The target is the RQC P-site tRNA stabilizing factor from the Terrabacteria group.

Target sequence: MRLDRYLKVSRLIKRRSVAKEVADGGSIFVNGRVAKPSTEVKIGDELELKLGRNIIGVKVVLLLDHADVLQAEEMYEILYQESMTERRS

Starting binder, a nanobody numbered sequentially along its chain: EVQLAESGGGLVEPGGSLRLSCAASGRTSSIVQMGWGRQAPGKQRELVATINRSGRTYYVDSVKGRFTISRDNAKNTVYLQMNSLKPEDTAVYYCNAIERTDDGYFKSSWGQGTQVTVSS

A model of the two together, with the target as the first chain:
Amino acid sequence: MRLDRYLKVSRLIKRRSVAKEVADGGSIFVNGRVAKPSTEVKIGDELELKLGRNIIGVKVVLLLDHADVLQAEEMYEILYQESMTERRS
Amino acid sequence: EVQLAESGGGLVEPGGSLRLSCAASGRTSSIVQMGWGRQAPGKQRELVATINRSGRTYYVDSVKGRFTISRDNAKNTVYLQMNSLKPEDTAVYYCNAIERTDDGYFKSSWGQGTQVTVSS
């Protein structure tokens, strides 16, 4: 499944401003390598989304052609979340 | 803000069982995933188990078949049933909640931790 299709169906990219950042390229890594919109995504792949100061790591667990909100959440496992400005207490 | 309160830790013999609880309070409607991590002395915190809004669970291989995560949505509480405990399970266990923020990002919150010690 194409990376850009996966991100859209999974709703991992929700806001238009974040989607524009992805479209400019270079902000998404698949298994540690910089990916393009056409990069193939497979079950078991680990994605890192660097979206401004916000970083989220997910594992691909399900590939769906179409998904509602709840089905979209089934497509990934959240492995970590980081932010340079996040407070911990 | 989301606040997390863990309980249920303690000292237990090898082969024994413990049940951890974590209650979430505050702004809980944005939570998309809850779970547990653990940190042994001198090691990095590792994921143990997670549960999403639909009840789908994930476990690291080292605990599969021994640990069960469950959730009471009415109380915003998750449980970790730990069976067949081994000395290598000794760690501080932290509750985790991940929110989807209004601006389309994710935010992670962690509790203060509860000690689990498996020793004869």
């Amino acid at each position: 499944m194409r990376l850009d299709r996966y991100l859209k169906v999974s709703r991992l990219i929700k806001r238009r401003s974040v989607a524009k950042e992805v479209a400019d390229g270079g902000s998404i890594f698949v298994n540690g390598r910089v990916a393009k919109p056409s990069t193939e995504v497979k079950i078991g792949d680990e994605l890192e989304l660097k979206l401004g100061r916000n970083i989220i790591g997910v594992k691909v667990v399900l590939l769906l052609d179409h998904a509602d909100v709840l089905q979209a959440e089934e497509m990934y496992e959240i492995l970590y979340q980081e932010s340079m400005t996040e407070r911990r207490s | 803000e989301v606040q997390l309160a863990e309980s249920g830790g303690g000292l237990v013999e090898p082969g024994g069982s413990l049940r951890l609880s974590c209650a979430a309070s505050g702004r809980t409607s944005s939570i998309v995933q809850m779970g547990w991590g653990r940190q042994a002395p001198g090691k990095q915190r590792e994921l143990v188990a997670t549960i999403n809004r639909s009840g789908r669970t994930y476990y690291v291989d080292s605990v599969k078949g021994r640990f069960t995560i469950s959730r009471d949505n009415a109380k915003n509480t998750v449980y970790l049933q730990m069976n067949s405990l081994k000395p290598e399970d000794t760690a501080v266990y932290y509750c985790n909640a991940i929110e989807r923020t209004d601006d389309g990002y994710f935010k992670s919150s962690w509790g203060q931790g509860t000690q689990v010690t498996v020793s004869s």

All structures and binding effects described here are computed, not measured.

The first step is p.Gln33Asn+p.Arg53Ser, with which the binder is predicted to bind the target far less readily. In the starting design, Gln33 in CDR1 hydrogen-bonds to the backbone of target Ile78, and Arg53 in CDR2 forms a salt bridge with target Glu73. Both replacements are shorter, and serine lacks the charge, but this step cannot apportion the loss. The variant has no reliable docked position, so its contacts are unknown. The starting design remains the incumbent, the best design so far.

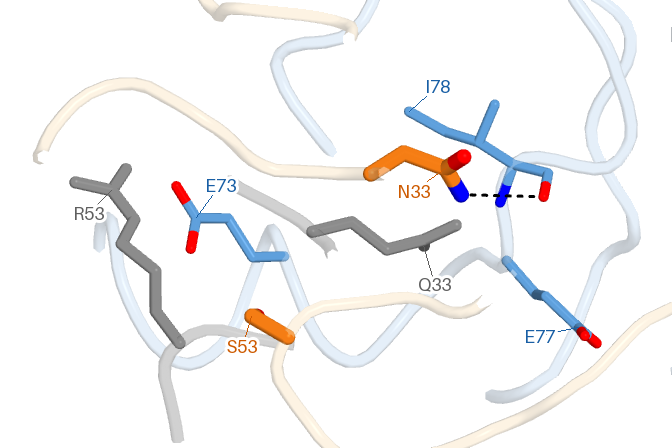
The p.Gln33Asn+p.Arg53Ser sites near target Glu73, Glu77 and Ile78, with old side chains gray, new ones orange and target residues blue. These views use one predicted model apiece and draw its polar contacts as dashes; some don't hold up in repeat predictions, and the text doesn't count them.

Once the p.Arg53Asp variant is considered, binding is expected to fall steeply relative to the incumbent. Aspartate puts a negative charge where arginine paired with Glu73, on an acidic helix of the target. A lost salt bridge, perhaps compounded by repulsion, is the likely cause.

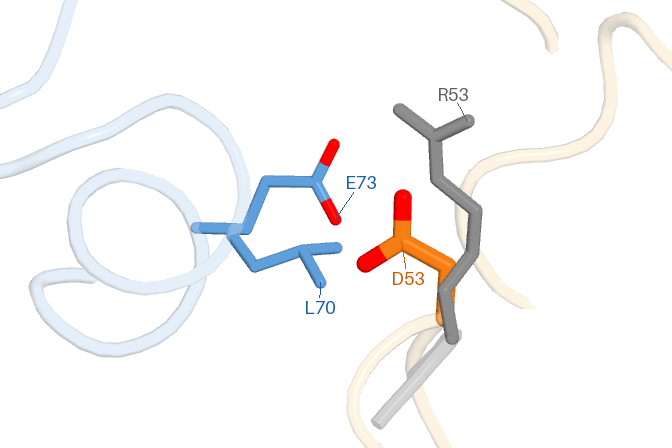
The p.Arg53Asp variant laid onto the incumbent's pose, beside target Leu70 and Glu73.

As a variant of the incumbent, p.Gln33Asn alone is a much weaker predicted binder. Asparagine keeps the amide but is one methylene shorter, which may leave it unable to reach the backbone of target Ile78. This substitution is enough for a large loss even with binder Arg53 intact.

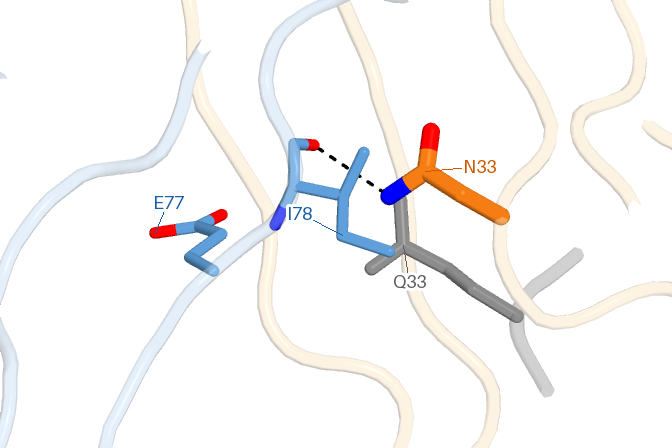
The p.Gln33Asn site with target Glu77 and Ile78.

Introduced into this binder, p.Ser108Val is a major setback for predicted binding. Ser108 in CDR3 lies against target Gln81 and hydrogen-bonds to it through its own backbone. Valine could in principle keep that bond, so the contacts do not fully explain the result; its branched side chain may fit poorly here.

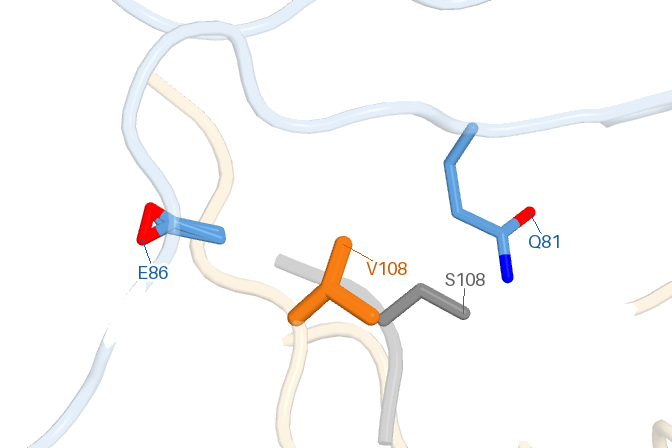
The p.Ser108Val site with target Gln81 and Glu86.

Carrying p.Tyr58Ile+p.Asp103Leu, the binder is expected to attach more firmly. In CDR2, Tyr58 rested on target Glu77, and Ile58 touches both Glu77 and Val61, a nonpolar partner suited to its aliphatic side chain. In CDR3, Asp103 lay against target Arg15 and made a backbone hydrogen bond to it, whereas Leu103 has no lasting contact.

Elsewhere, binder Arg56 gains a hydrogen bond to the backbone of target Glu74, binder Tyr105 leaves target Val18, and binder Phe106 loses its backbone bond to target Gln81. Better packing at position 58 is a plausible source of the gain, but neither substitution is tested alone. Both are carried forward in the new incumbent.

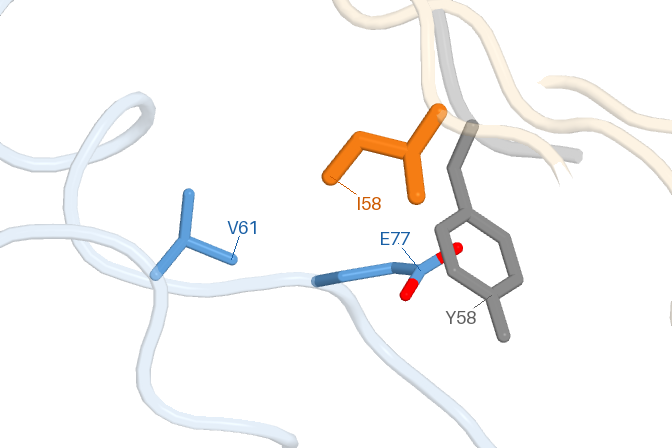
The p.Tyr58Ile site with target Val61 and Glu77.

With p.Arg53Phe, the binder is predicted to engage the target far less readily. The incumbent's Arg53 leans on target Leu70 as well as pairing with Glu73. Phenylalanine could offer nonpolar surface to the leucine but has no charge for the glutamate. Taken with the aspartate result, this suggests that the positive charge matters and bulk cannot replace it.

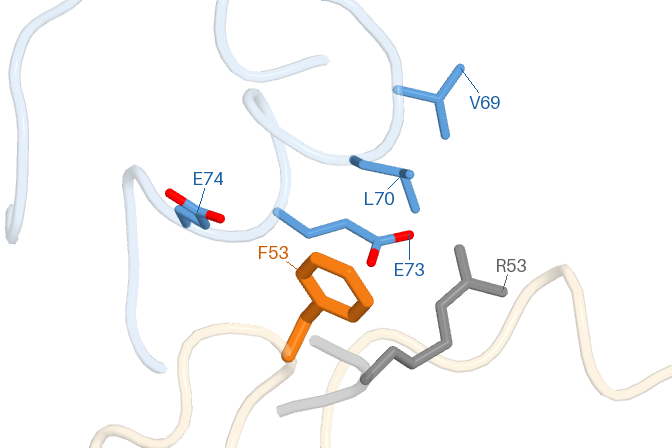
The p.Arg53Phe site with target Val69, Leu70, Glu73 and Glu74.

For p.Gln33Asp, binding is expected to drop sharply below that of the incumbent. Binder Gln33 both nestles against target Ile78 and bonds to its backbone. Aspartate is as short as asparagine, so inadequate reach would account for both results. It also brings a negative charge near target Glu77.

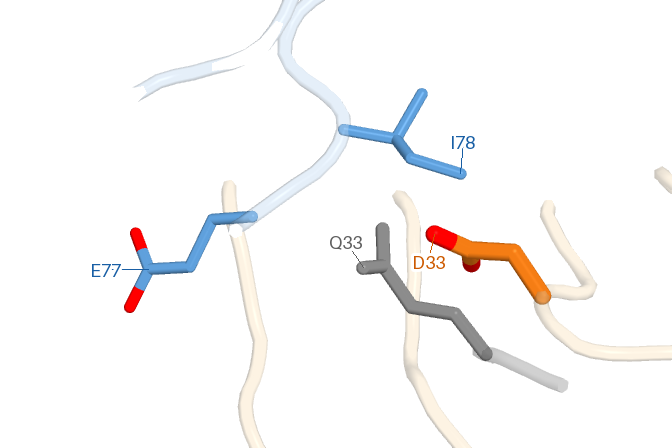
The p.Gln33Asp site with target Glu77 and Ile78.

The variant p.Tyr105Arg+p.Ser108Arg is modelled as a much weaker binder. In the incumbent's CDR3, Tyr105 rests on target Asn54 and Ser108 meets target Gln81. Long, charged side chains replace an aromatic ring and a small polar group, and either could disturb the way the loop sits. Their effects cannot be separated here.

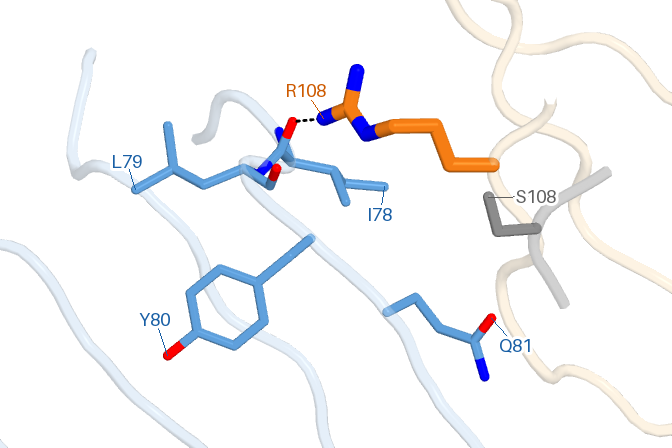
The p.Ser108Arg site with target Ile78, Leu79, Tyr80 and Gln81.

Introducing p.Ile58Asn+p.Phe106Val sets predicted binding far back. Asparagine makes binder position 58 polar where it faces target Val61. Binder Phe106 sits against a hydrophobic cluster of target Leu12, Ile56 and Ile78, while its backbone bonds to target Asn54; valine would cover much less of that cluster. Lost nonpolar packing at either site, or both, may be responsible.

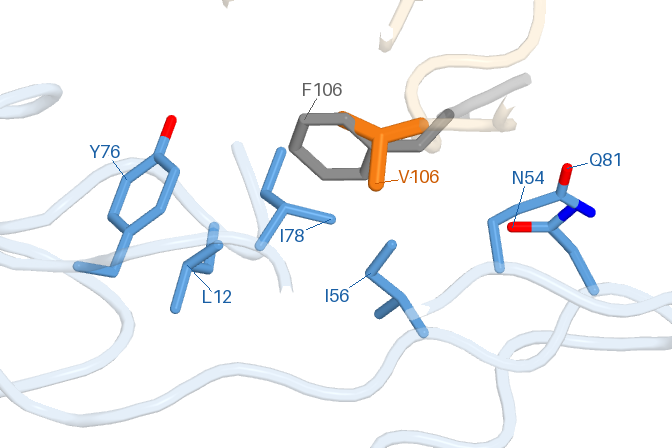
The p.Phe106Val site laid onto the incumbent's pose, with target Leu12, Asn54, Ile56 and Ile78.

Bearing p.Thr50Ser+p.Tyr105Pro, the binder is expected to hold the target far less firmly. Thr50 in CDR2 touches and hydrogen-bonds to target Glu77, and serine keeps the hydroxyl but drops the methyl group. Proline removes the aromatic ring that met target Asn54 and constrains the CDR3 backbone. The loss belongs to the pair, so it is unknown whether Ser50 alone would be tolerated.

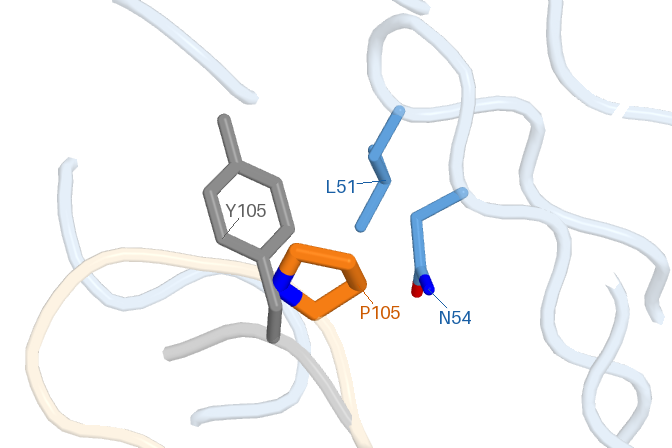
The p.Tyr105Pro site laid onto the incumbent's pose, with target Leu51 and Asn54.

With p.Arg56Pro, the binder is predicted to bind much less readily. Arg56 in CDR2 lies along target Glu74, forms a salt bridge with it, and hydrogen-bonds to the backbone of target Glu74 and Tyr76. Proline has neither the charge nor the hydrogen-bond donors for this role, and it may also distort the loop.

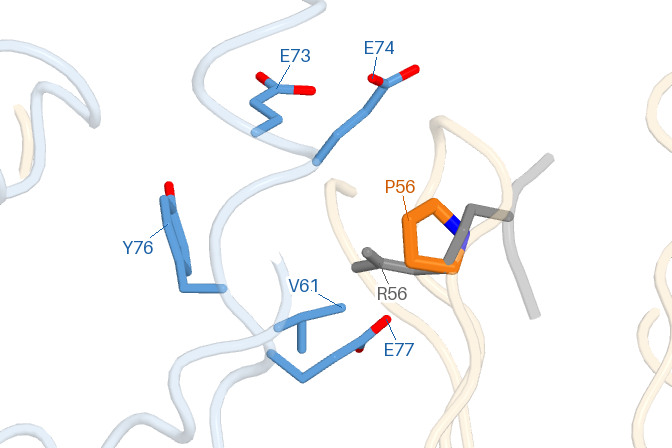
The p.Arg56Pro site with target Glu73, Glu74, Tyr76 and Glu77.

When p.Tyr105Arg is considered by itself, binding is expected to decrease greatly. This substitution thus causes a large loss without Arg108. The modest contact of binder Tyr105 with target Asn54 hardly explains so much. The ring may help shape CDR3, which would also fit the proline-containing variant.

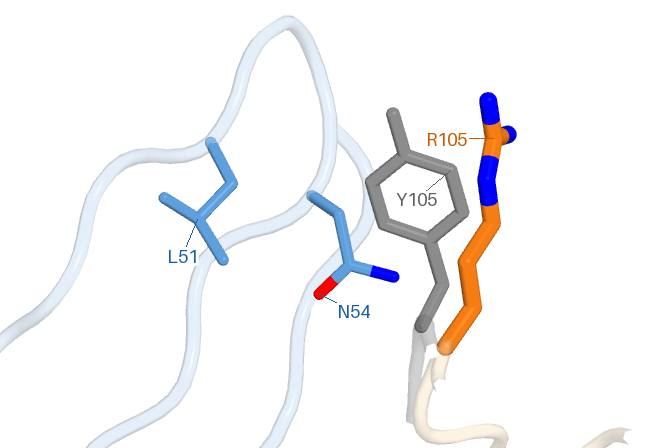
The p.Tyr105Arg site with target Leu51 and Asn54.

Relative to the incumbent, p.Ile98Ala+p.Phe106His is a far weaker predicted binder. Ile98 and Phe106, both in CDR3, share target Ile78 as a packing partner. Alanine removes most of one side chain, and histidine makes the other smaller and more polar. The hydrophobic cluster is probably left poorly covered, though neither substitution can be singled out.

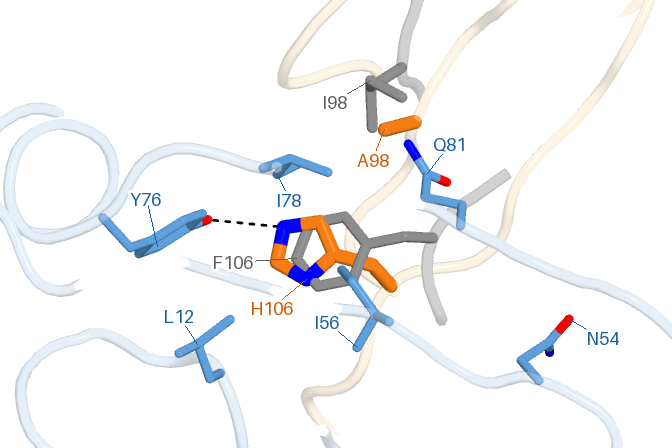
The p.Ile98Ala+p.Phe106His sites with target Leu12, Ile56, Tyr76 and Ile78.

In this binder, p.Arg53Gln+p.Gly104Glu is a severe setback for computed binding. Glutamine can hydrogen-bond but cannot reproduce the salt bridge to target Glu73. Gly104 in CDR3 only grazes target Lys14; a glutamate there might pair with the lysine, but would restrict a flexible backbone. The result fits a need for charge at position 53 and leaves the effect of Glu104 unresolved.

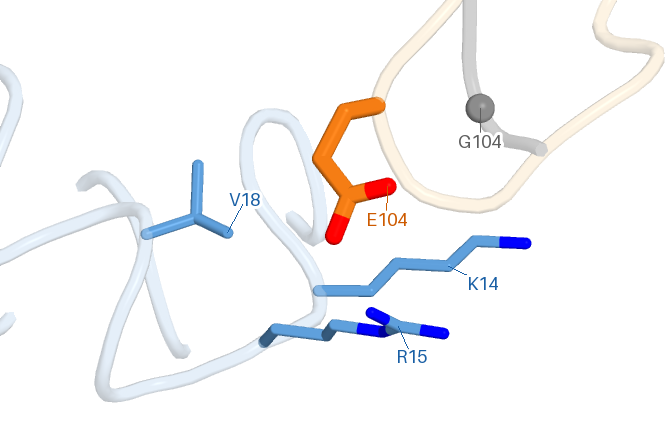
The p.Gly104Glu site with target Lys14, Arg15 and Val18.

Carrying p.Arg100Phe+p.Ser108Pro, the binder is predicted to attach much less firmly. Arg100 in CDR3 hydrogen-bonds to the backbone of Arg11 and Leu12 in a target loop, which a phenyl ring cannot do. Proline at binder position 108 lacks a backbone NH and could upset the bond to target Gln81. Either change might explain the loss.

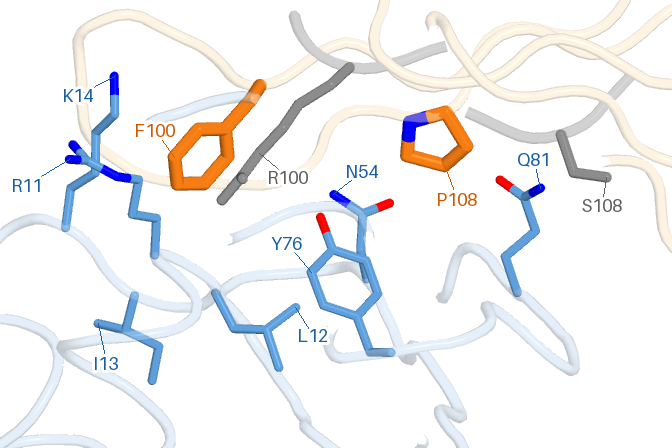
The p.Arg100Phe+p.Ser108Pro sites with target Arg11, Leu12, Lys14 and Gln81.

With p.Val32Ile, the binder is predicted to bind the target more readily. Val32 in CDR1 rests against target Glu73, and Ile32 keeps the same partner. The extra carbon may fill the space more snugly, although no new contact accounts for the gain. The substitution is carried forward.

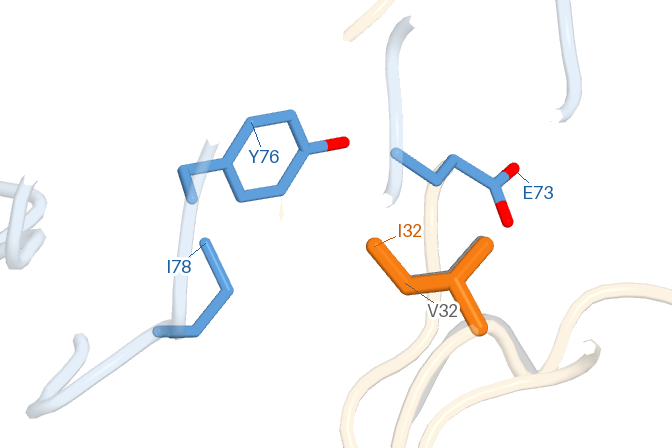
The p.Val32Ile site with target Glu73, Tyr76 and Ile78.

The best design overall is p.Val32Ile+p.Tyr58Ile+p.Asp103Leu. It has a confidently modelled interface and is predicted to bind far better than the starting nanobody.

Final sequence: EVQLAESGGGLVEPGGSLRLSCAASGRTSSIIQMGWGRQAPGKQRELVATINRSGRTIYVDSVKGRFTISRDNAKNTVYLQMNSLKPEDTAVYYCNAIERTDLGYFKSSWGQGTQVTVSS

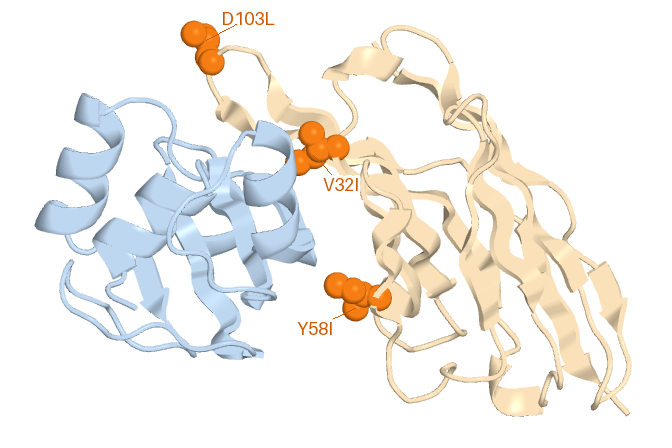
The final complex, with the target pale blue, the binder pale orange and the side chains that differ from the start as orange spheres.

For this target, the predictions favor positive charge facing the acidic helix, with binder Arg53 at target Glu73 and Arg56 at Glu74. Small polar side chains support them: binder Asn52 and Ser54 bond to target Glu74, and Thr50 to Glu77. Binder position 33 appears to need glutamine's reach to the backbone of target Ile78.

The favored design also covers the target's Leu12, Ile56 and Ile78 cluster with binder Phe106, helped by Ile98, and bonds to the backbone of the neighboring target loop through Arg100, although these positions are varied only in paired substitutions. It places isoleucine at binder positions 32 and 58, against target Glu73 and Val61 respectively, and keeps Tyr105 and a small Ser108 in CDR3. The contact between binder position 103 and target Arg15 appears dispensable.

The predictions argue against removing the charge at binder position 53, shortening Gln33, or placing proline at 56, arginine at 105 or valine at 108. With less certainty, they also argue against making the hydrophobic contact residues smaller or more polar.